Designing a nanobody against a bacterial UPF0175 family protein

The target, a bacterial UPF0175 family protein or one domain of it, had this sequence: MKTSLVLEIPESLKAALESAGYSSADLSQEALRQLAVSLYRRKVLTLSQSAHLAHMSLWEFIPYLAQQGIDIVDYEPEELEHDLRAIAWSTKSREQL

The starting nanobody had this sequence: EVQLVESGGGLVQPGGSLRLSCVGSGRTSSINSTGWYRQAPGQEPEFLARIFDKAPTIYADSVKGRFTISRDLAKSTVYLQMDYLKPEDTAVYYCNAGLKRPGDEAWGQGTQVTVSS

Computed backbone of the complex, before any changes:
């Protein structure tokens, strides 16, 4: 089940954003990414939930968080970090088949 | 269905340079981002860099200033330019594409880079 959110951008700002190269889809994508980062930082969502909201794999999302100044070592147990690496390698092996 | 193929690896002396290529085929319009990882024998995988359409490019601190990720959209190719290579850069290098479906991704087969005198 999905919930839809509507983001309304003032018309006076639309031309500036389009001139900077942002389509409506680009803006929606960025909004979800930043919301996911915020909710992760505030411990509202788990790592997996936040990555899902951002429309990212964990391989994408973990470095993305680091770029935003959020290191998962400060949020997650060491055991989870090791498990995430094992999952990533399993996925890679399946792709090579 | 997206396939990725890395190339450009090889043997290079310390201080040298290499450019890796990650060529995408299939439904390449479904790619949202492409990144590079490496793994040396007996070590866990290490993130290096990732390029997005409309978000800032990301570099790991360990390679910032030495490695540059770039993209040629017409060729569906992502590059990793590696400069000032050191023996500790020796590893198998993999590219990874994040796809439009949440959590969906593709990996290449890897290309060996060996930095040795």
């Amino acid at each position: 089940m999905k919930t839809s959110l509507v983001l309304e951008i003032p018309e006076s700002l639309k031309a500036a954003l389009e001139s900077a190269g942002y389509s409506s889809a680009d803006l929606s994508q960025e909004a979800l990414r930043q919301l996911a980062v915020s909710l992760y930082r505030r411990k509202v969502l788990t790592l997996s939930q936040s990555a899902h909201l951002a429309h990212m794999s964990l391989w994408e999302f973990i470095p993305y968080l680091a770029q935003q100044g959020i290191d998962i070592v400060d949020y997650e147990p060491e055991e989870l970090e090791h498990d995430l690496r094992a999952i990533a390698w399993s996925t890679k092996s399946r792709e090579q088949l | 269905e997206v396939q990725l193929v890395e190339s450009g690896g090889g043997l290079v002396q310390p201080g040298g340079s290499l450019r890796l290529s990650c060529v995408g085929s299939g439904r390449t319009s479904s790619i949202n981002s492409t990144g590079w990882y490496r793994q040396a024998p007996g070590q866990e995988p290490e993130f290096l860099a990732r390029i997005f359409d409309k978000a800032p490019t990301i570099y790991a601190d360990s390679v910032k200033g030495r490695f540059t990720i770039s993209r040629d959209l017409a060729k569906s190719t992502v590059y990793l330019q590696m400069d000032y290579l050191k023996p500790e850069d020796t590893a198998v290098y993999y590219c990874n594409a994040g796809l439009k479906r949440p959590g969906d991704e593709a990996w290449g087969q890897g290309t060996q880079v060996t930095v040795s005198s």

Residues are numbered sequentially along each chain, without an antibody numbering scheme. The site centered on a target helix bearing W59, E60, P63, Y64 and Q67, and the preceding loop of H55, M56 and S57. The nanobody's framework residues Y37, P45 and W107 packed against target W59, while its CDR2 lay along the helix and its CDR3 met the loop. All structures and binding outcomes here were computational predictions, not experimental measurements. Each variant was built on and compared with the parent sequence, the best design up to that point.

K54Y/R101S/D104N ranked far worse. In CDR2, K54 had hydrogen-bonded to the backbone of target G21 and rested against target D26, while R101 and D104 in CDR3 had no stable contacts. The variant had no reliable binding pose, and no single replacement could be blamed.

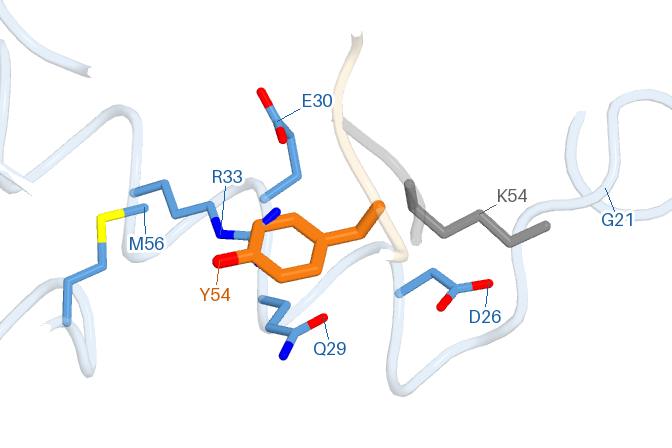
K54Y overlaid on the parent pose near target G21 and D26, with the old side chain gray, the new one orange and target residues blue. Here and below, any dashes link polar atoms that lie close in one sampled model; the text goes by what most predictions agree on, which may be fewer bonds.

R50V was predicted to bind far worse. The CDR2 arginine had lain against target E60, and with valine the complex could not be placed with confidence. A short, neutral side chain presumably lacked the reach and charge to suit that glutamate.

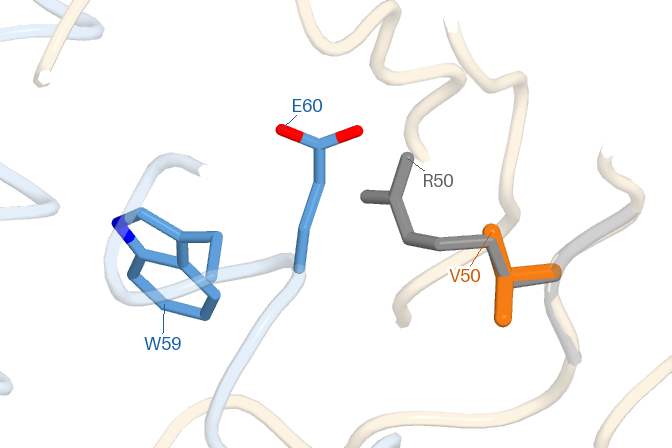
R50V overlaid on the parent pose beside target W59 and E60.

E105S, in CDR3, also ranked far worse. The glutamate had packed against target S57 and hydrogen-bonded to it. Serine can form hydrogen bonds too, but was perhaps too short here, and no dependable pose emerged.

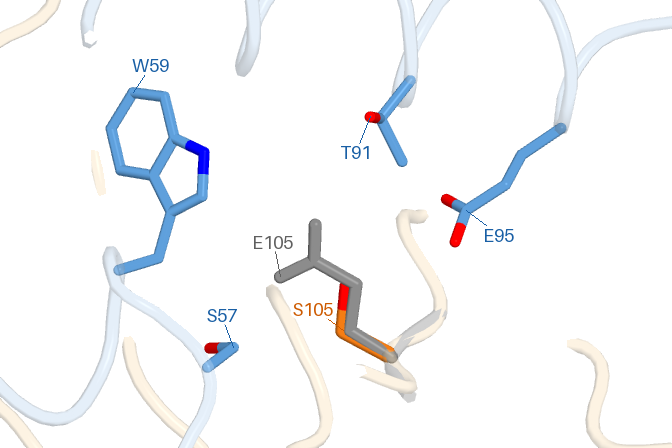
E105S overlaid on the parent pose near target S57 and W59.

With R50D, predicted binding was far worse and the pose uncertain. Aspartate would put a negative charge near target E60, although the result with neutral valine suggested that losing arginine was costly in itself.

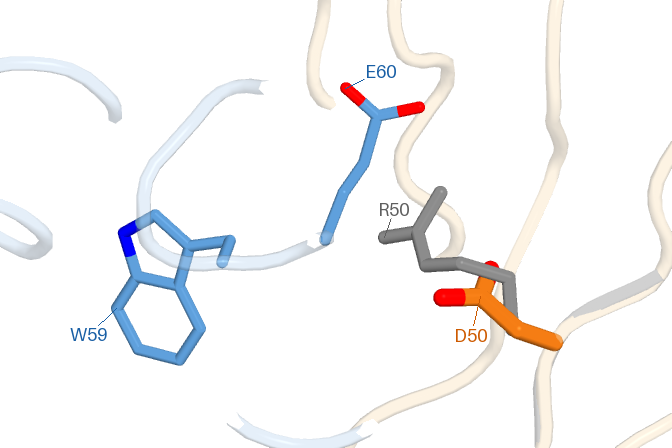
R50D overlaid on the parent pose beside target W59 and E60.

E105R ranked far worse, again without a credible pose. Arginine offered length but reversed the charge, and its side chain donates hydrogen bonds where glutamate accepts them. Together with the serine result, this suggested that target S57 favored an acceptor with sufficient reach.

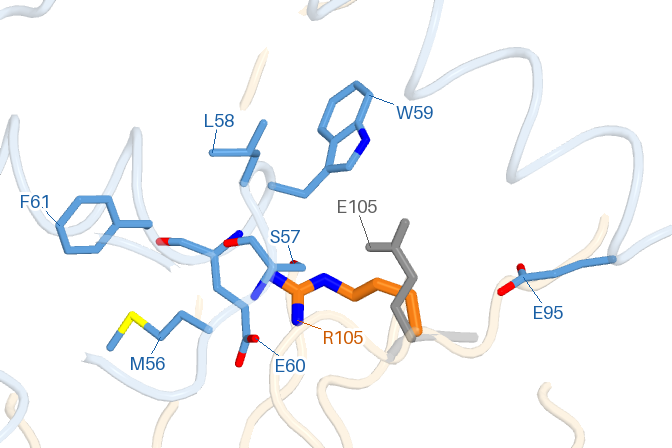
E105R overlaid on the parent pose near target S57 and E60.

G103M was predicted to bind worse. This CDR3 glycine had only grazed target M56 and S57, and the methionine variant could not be positioned reliably. A bulky hydrophobic group may have fitted poorly here, though such light contacts explained little.

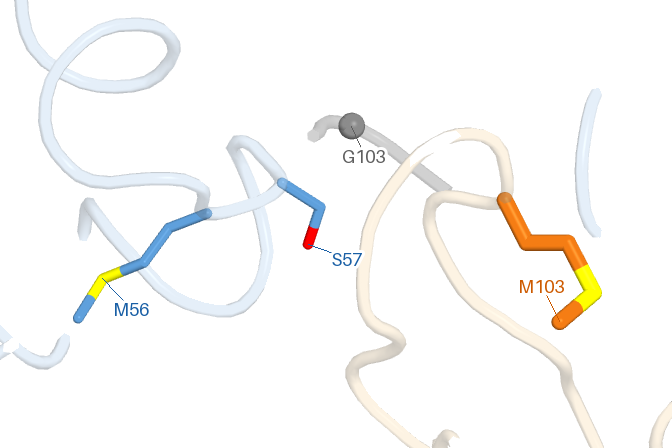
G103M overlaid on the parent pose beside target M56 and S57.

K54Y/P102V/D104N ranked far worse and gave no trustworthy pose. Besides changing the lysine near target G21 and D26, it removed a CDR3 proline that had packed against target H52 and H55. Valine might have altered the loop's shape, but its effect was not isolated.

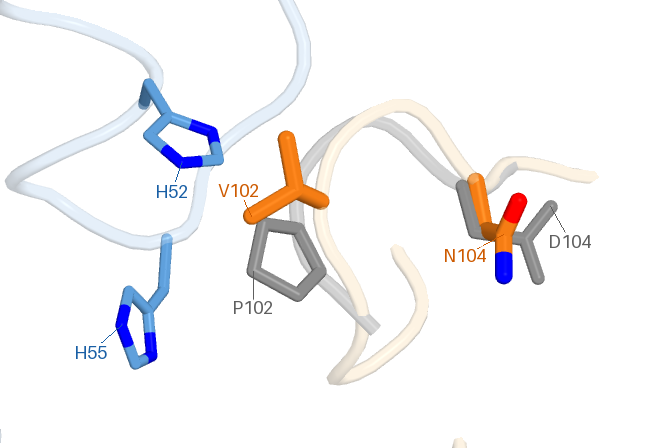
P102V and D104N overlaid on the parent pose near target H52 and H55.

I58T/G103D/D104N ranked better and became the parent sequence. In CDR2, I58 had packed against target P63, Y64 and Q67; threonine kept the P63 contact and added a hydrogen bond to that residue's backbone. D103 made a backbone hydrogen bond with target H55, and N104 bonded to the backbone of target S57.

The pose shifted as well. Binder N32 gained a hydrogen bond to target Q29, binder R50 and F52 settled against target P63, and binder P102 lost its packing on target H55. The new polar contacts plausibly helped, but the credit belonged to the replacements as a group.

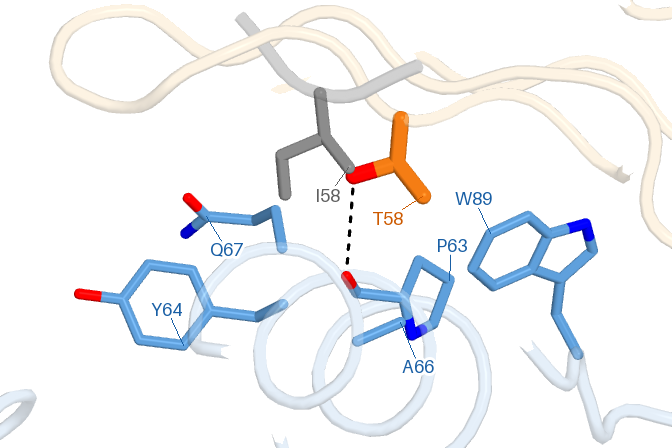
I58T beside target P63, Y64 and Q67.

N32K/K54N/T58I was predicted to bind far worse, and its pose was unresolved. It changed the residues that had hydrogen-bonded to target Q29 and to the backbones of target G21 and P63, respectively. Isoleucine lacks threonine's hydroxyl, but any of these replacements could have been responsible.

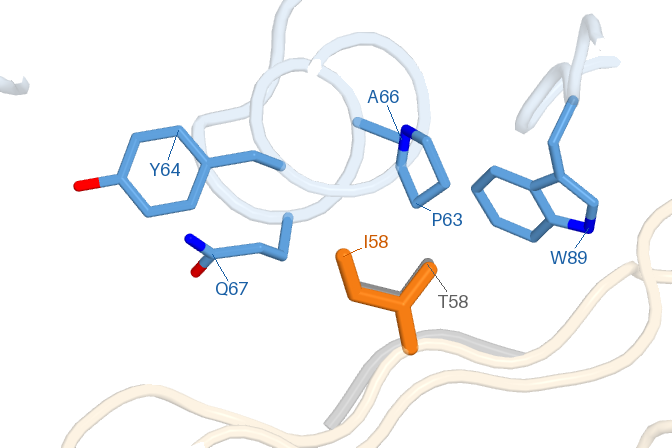
T58I overlaid on the parent pose near target P63 and Q67.

F52I ranked far worse. The CDR2 phenylalanine had packed against target P63 and Y64, whereas isoleucine reached only Y64. Binder R50 also lost target P63, binder A55 lost target Y64, and the bond from binder N32 to target Q29 disappeared. New contacts between binder T58 and target Q67 did not compensate. A flat ring seemed to cover this part of the helix better than a branched chain.

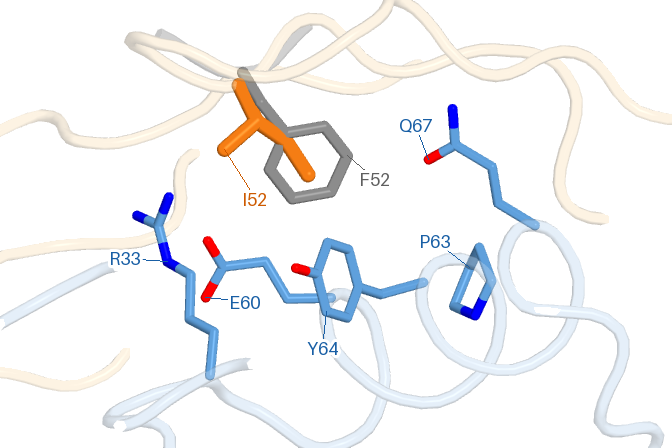
F52I beside target P63 and Y64.

For S33Y/R50V/Y59F, predicted binding was far worse, with no convincing pose. S33 in CDR1 had hydrogen-bonded to target E60, R50 had packed on target E60 and P63, and binder Y59 had no stable contact. R50V alone had been costly in the starting design, so it might have sufficed here.

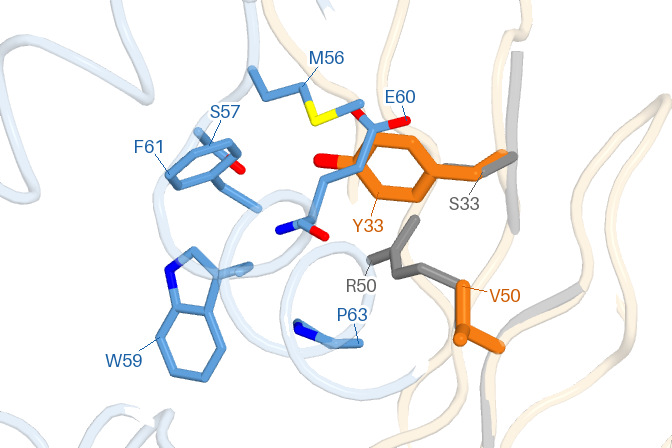
S33Y and R50V overlaid on the parent pose near target E60 and P63.

F52N ranked far worse and left the pose in doubt. Small, polar asparagine offered little surface for target P63 and Y64. Like isoleucine, it supported the inference that this position wanted an aromatic ring.

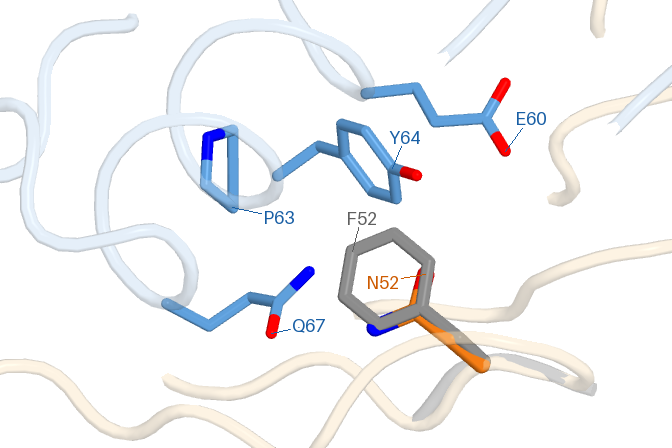
F52N overlaid on the parent pose beside target P63 and Y64.

N32T ranked about the same, so the parent sequence stayed. This CDR1 position traded a hydrogen bond to target Q29 for bonds to target R33 and E60. Either small polar residue apparently could find a partner here.

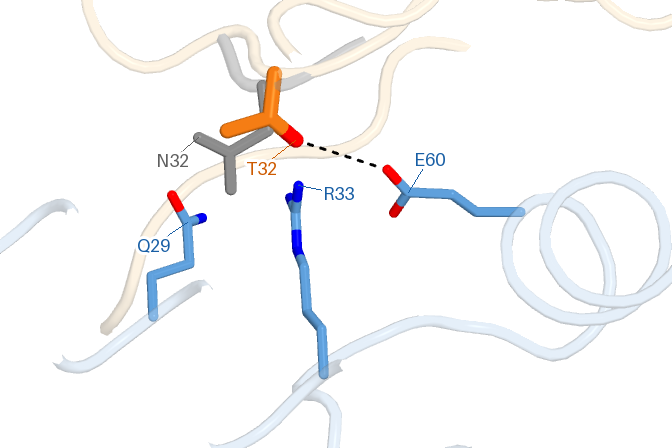
N32T among target Q29, R33 and E60.

N96L/L99M/R101E, all in CDR3, was predicted to bind far worse and had no reliable pose. N96 had only brushed target W59, while L99 and R101 had made backbone hydrogen bonds with target H55, against which R101 also packed. Glutamate removed a positive charge near target K2, but any benefit was evidently outweighed, perhaps by disturbance of the loop.

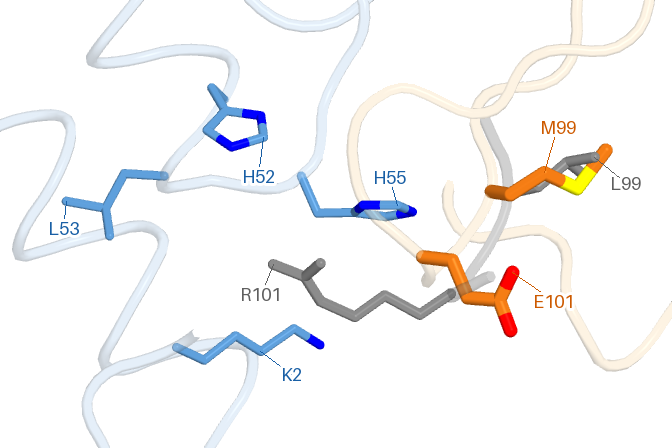
R101E and L99M overlaid on the parent pose near target K2 and H55.

P56L/P102M/N104Y ranked worse. In CDR2, leucine packed on target Q67 as proline had. M102 lost a faint contact with target H55, and Y104 lost the hydrogen bond to the target S57 backbone. Elsewhere, binder D53 gained a salt bridge with target R33 and binder N32 switched from target Q29 to R33 and E60, while packing on target D26 and Y64 was reduced. The larger side chains thus added no contacts of their own.

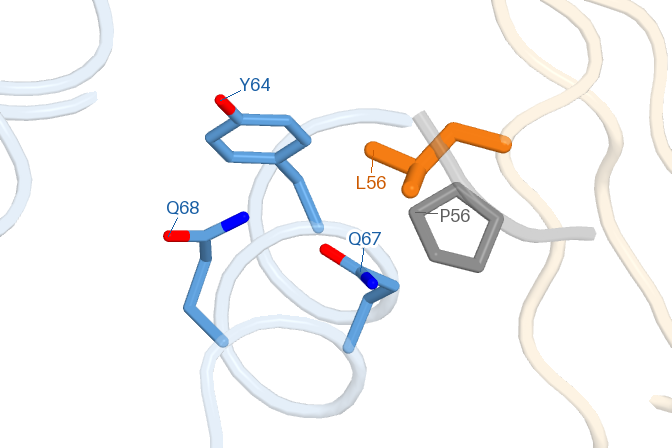
P56L near target Y64, Q67 and Q68.

K54S was predicted to bind far worse, with no dependable pose. Lysine had reached the backbone of target G21 and packed against target Y22 and D26. Serine was probably too short to do the same or to find another surface.

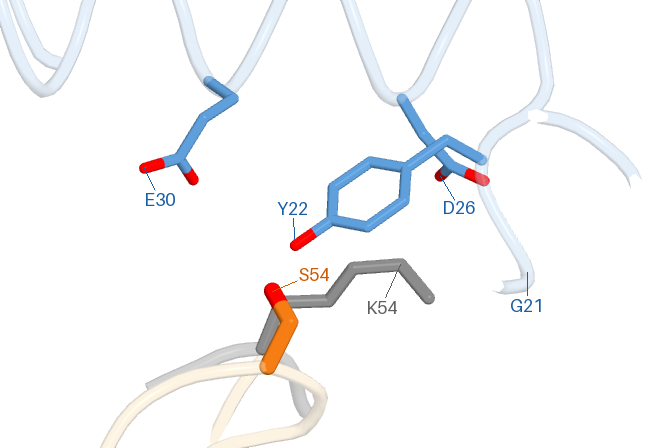
K54S overlaid on the parent pose near target G21, Y22 and D26.

K54Y ranked better and was carried forward. Tyrosine left target G21, Y22 and D26, instead packing against target R33, M56 and Y64 and hydrogen-bonding to target E60. As the pose shifted, binder R101 took over from N32 in bonding to target Q29. A large ring with a polar tip seemed well suited to this mixed surface. The earlier variants containing K54Y had also replaced R101 or P102 and lacked T58 and D103, so its value apparently depended on the surrounding sequence.

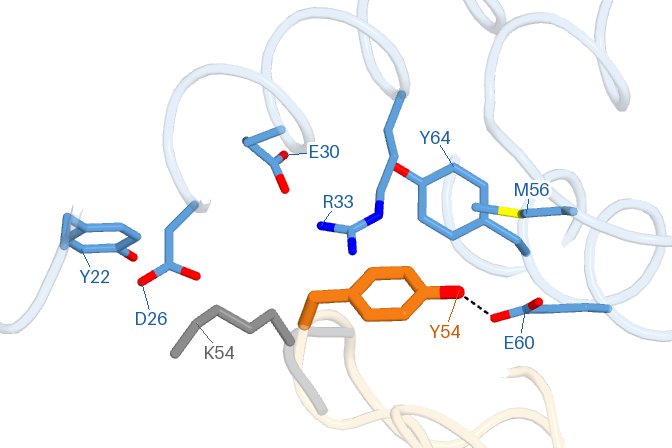
K54Y with target D26, R33, M56, E60 and Y64.

F52P/P56A/N96T ranked far worse and could not be posed confidently. Binder F52 had covered target P63 and Y64, P56 had packed on target Q67, and N96 had lightly touched target W59. Given the single replacements at position 52, losing the aromatic ring was a likely cause, though it was not isolated.

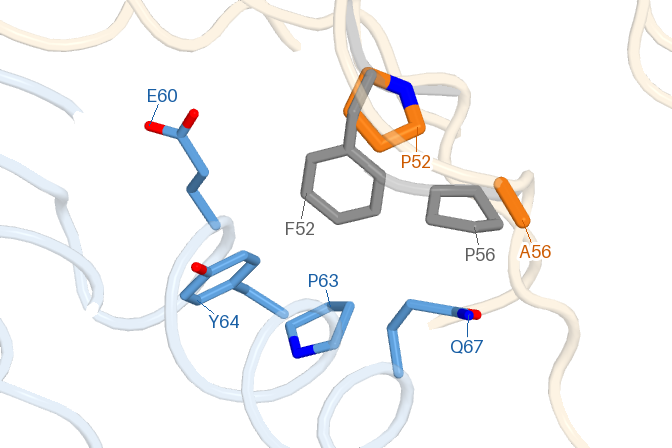
F52P and P56A overlaid on the parent pose near target P63, Y64 and Q67.

N32G/R50F/D103T was predicted to bind far worse. G32, like the asparagine, made only marginal contact. F50 still packed on target E60 but lost P63, and T103 gave up the backbone hydrogen bond with target H55, merely skimming S57. In the shifted pose, binder L99 and R101 also lost their bonds with target H55, and R101 its bond to target Q29. Added packing on target E60 and K92 did not appear to offset the loosening of CDR3.

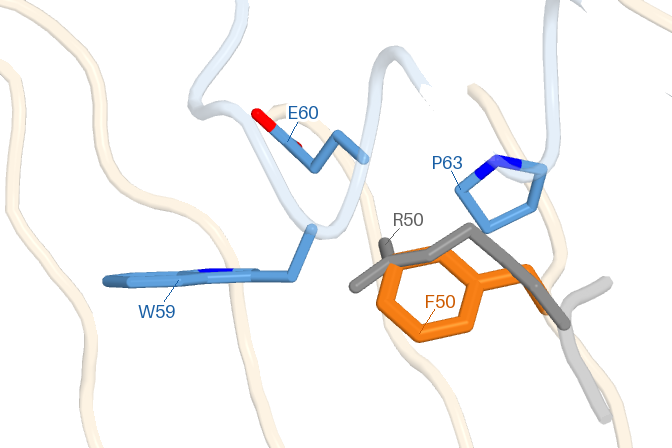
R50F beside target W59, E60 and P63.

The best design overall carried K54Y/I58T/G103D/D104N. It ranked far better than the start, with moderate confidence in its predicted interface.

Its sequence was: EVQLVESGGGLVQPGGSLRLSCVGSGRTSSINSTGWYRQAPGQEPEFLARIFDYAPTTYADSVKGRFTISRDLAKSTVYLQMDYLKPEDTAVYYCNAGLKRPDNEAWGQGTQVTVSS

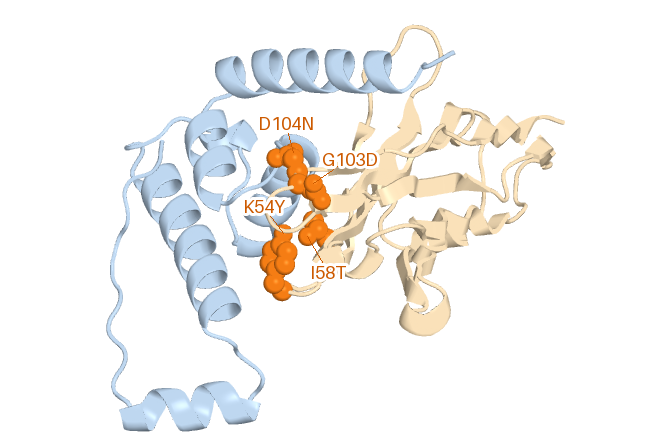
The final complex, with the target pale blue, the binder pale orange and the side chains that differ from the start as orange spheres.

The predictions favored a binder that covered the target helix with rings and met the adjoining loop with hydrogen bonds. Framework Y37, P45 and W107 packed on target W59, and F47 on target P63, although these were never varied. Single replacements supported arginine at binder position 50 beside target E60, phenylalanine at 52 over target P63 and Y64, and glutamate at 105 for target S57. At 54, tyrosine was favored in the improved background, spanning target R33, M56, E60 and Y64.

The polar set of binder T58, D103 and N104 was favored as a group, and the best model kept binder S33 bonded to target E60 and binder L99, R101 and D103 bonded to target H55. Position 32 tolerated asparagine or threonine. The predictions argued against short side chains at 50, 54 and 105, charge reversal at 50 or 105, loss of the ring at 52, and methionine at 103.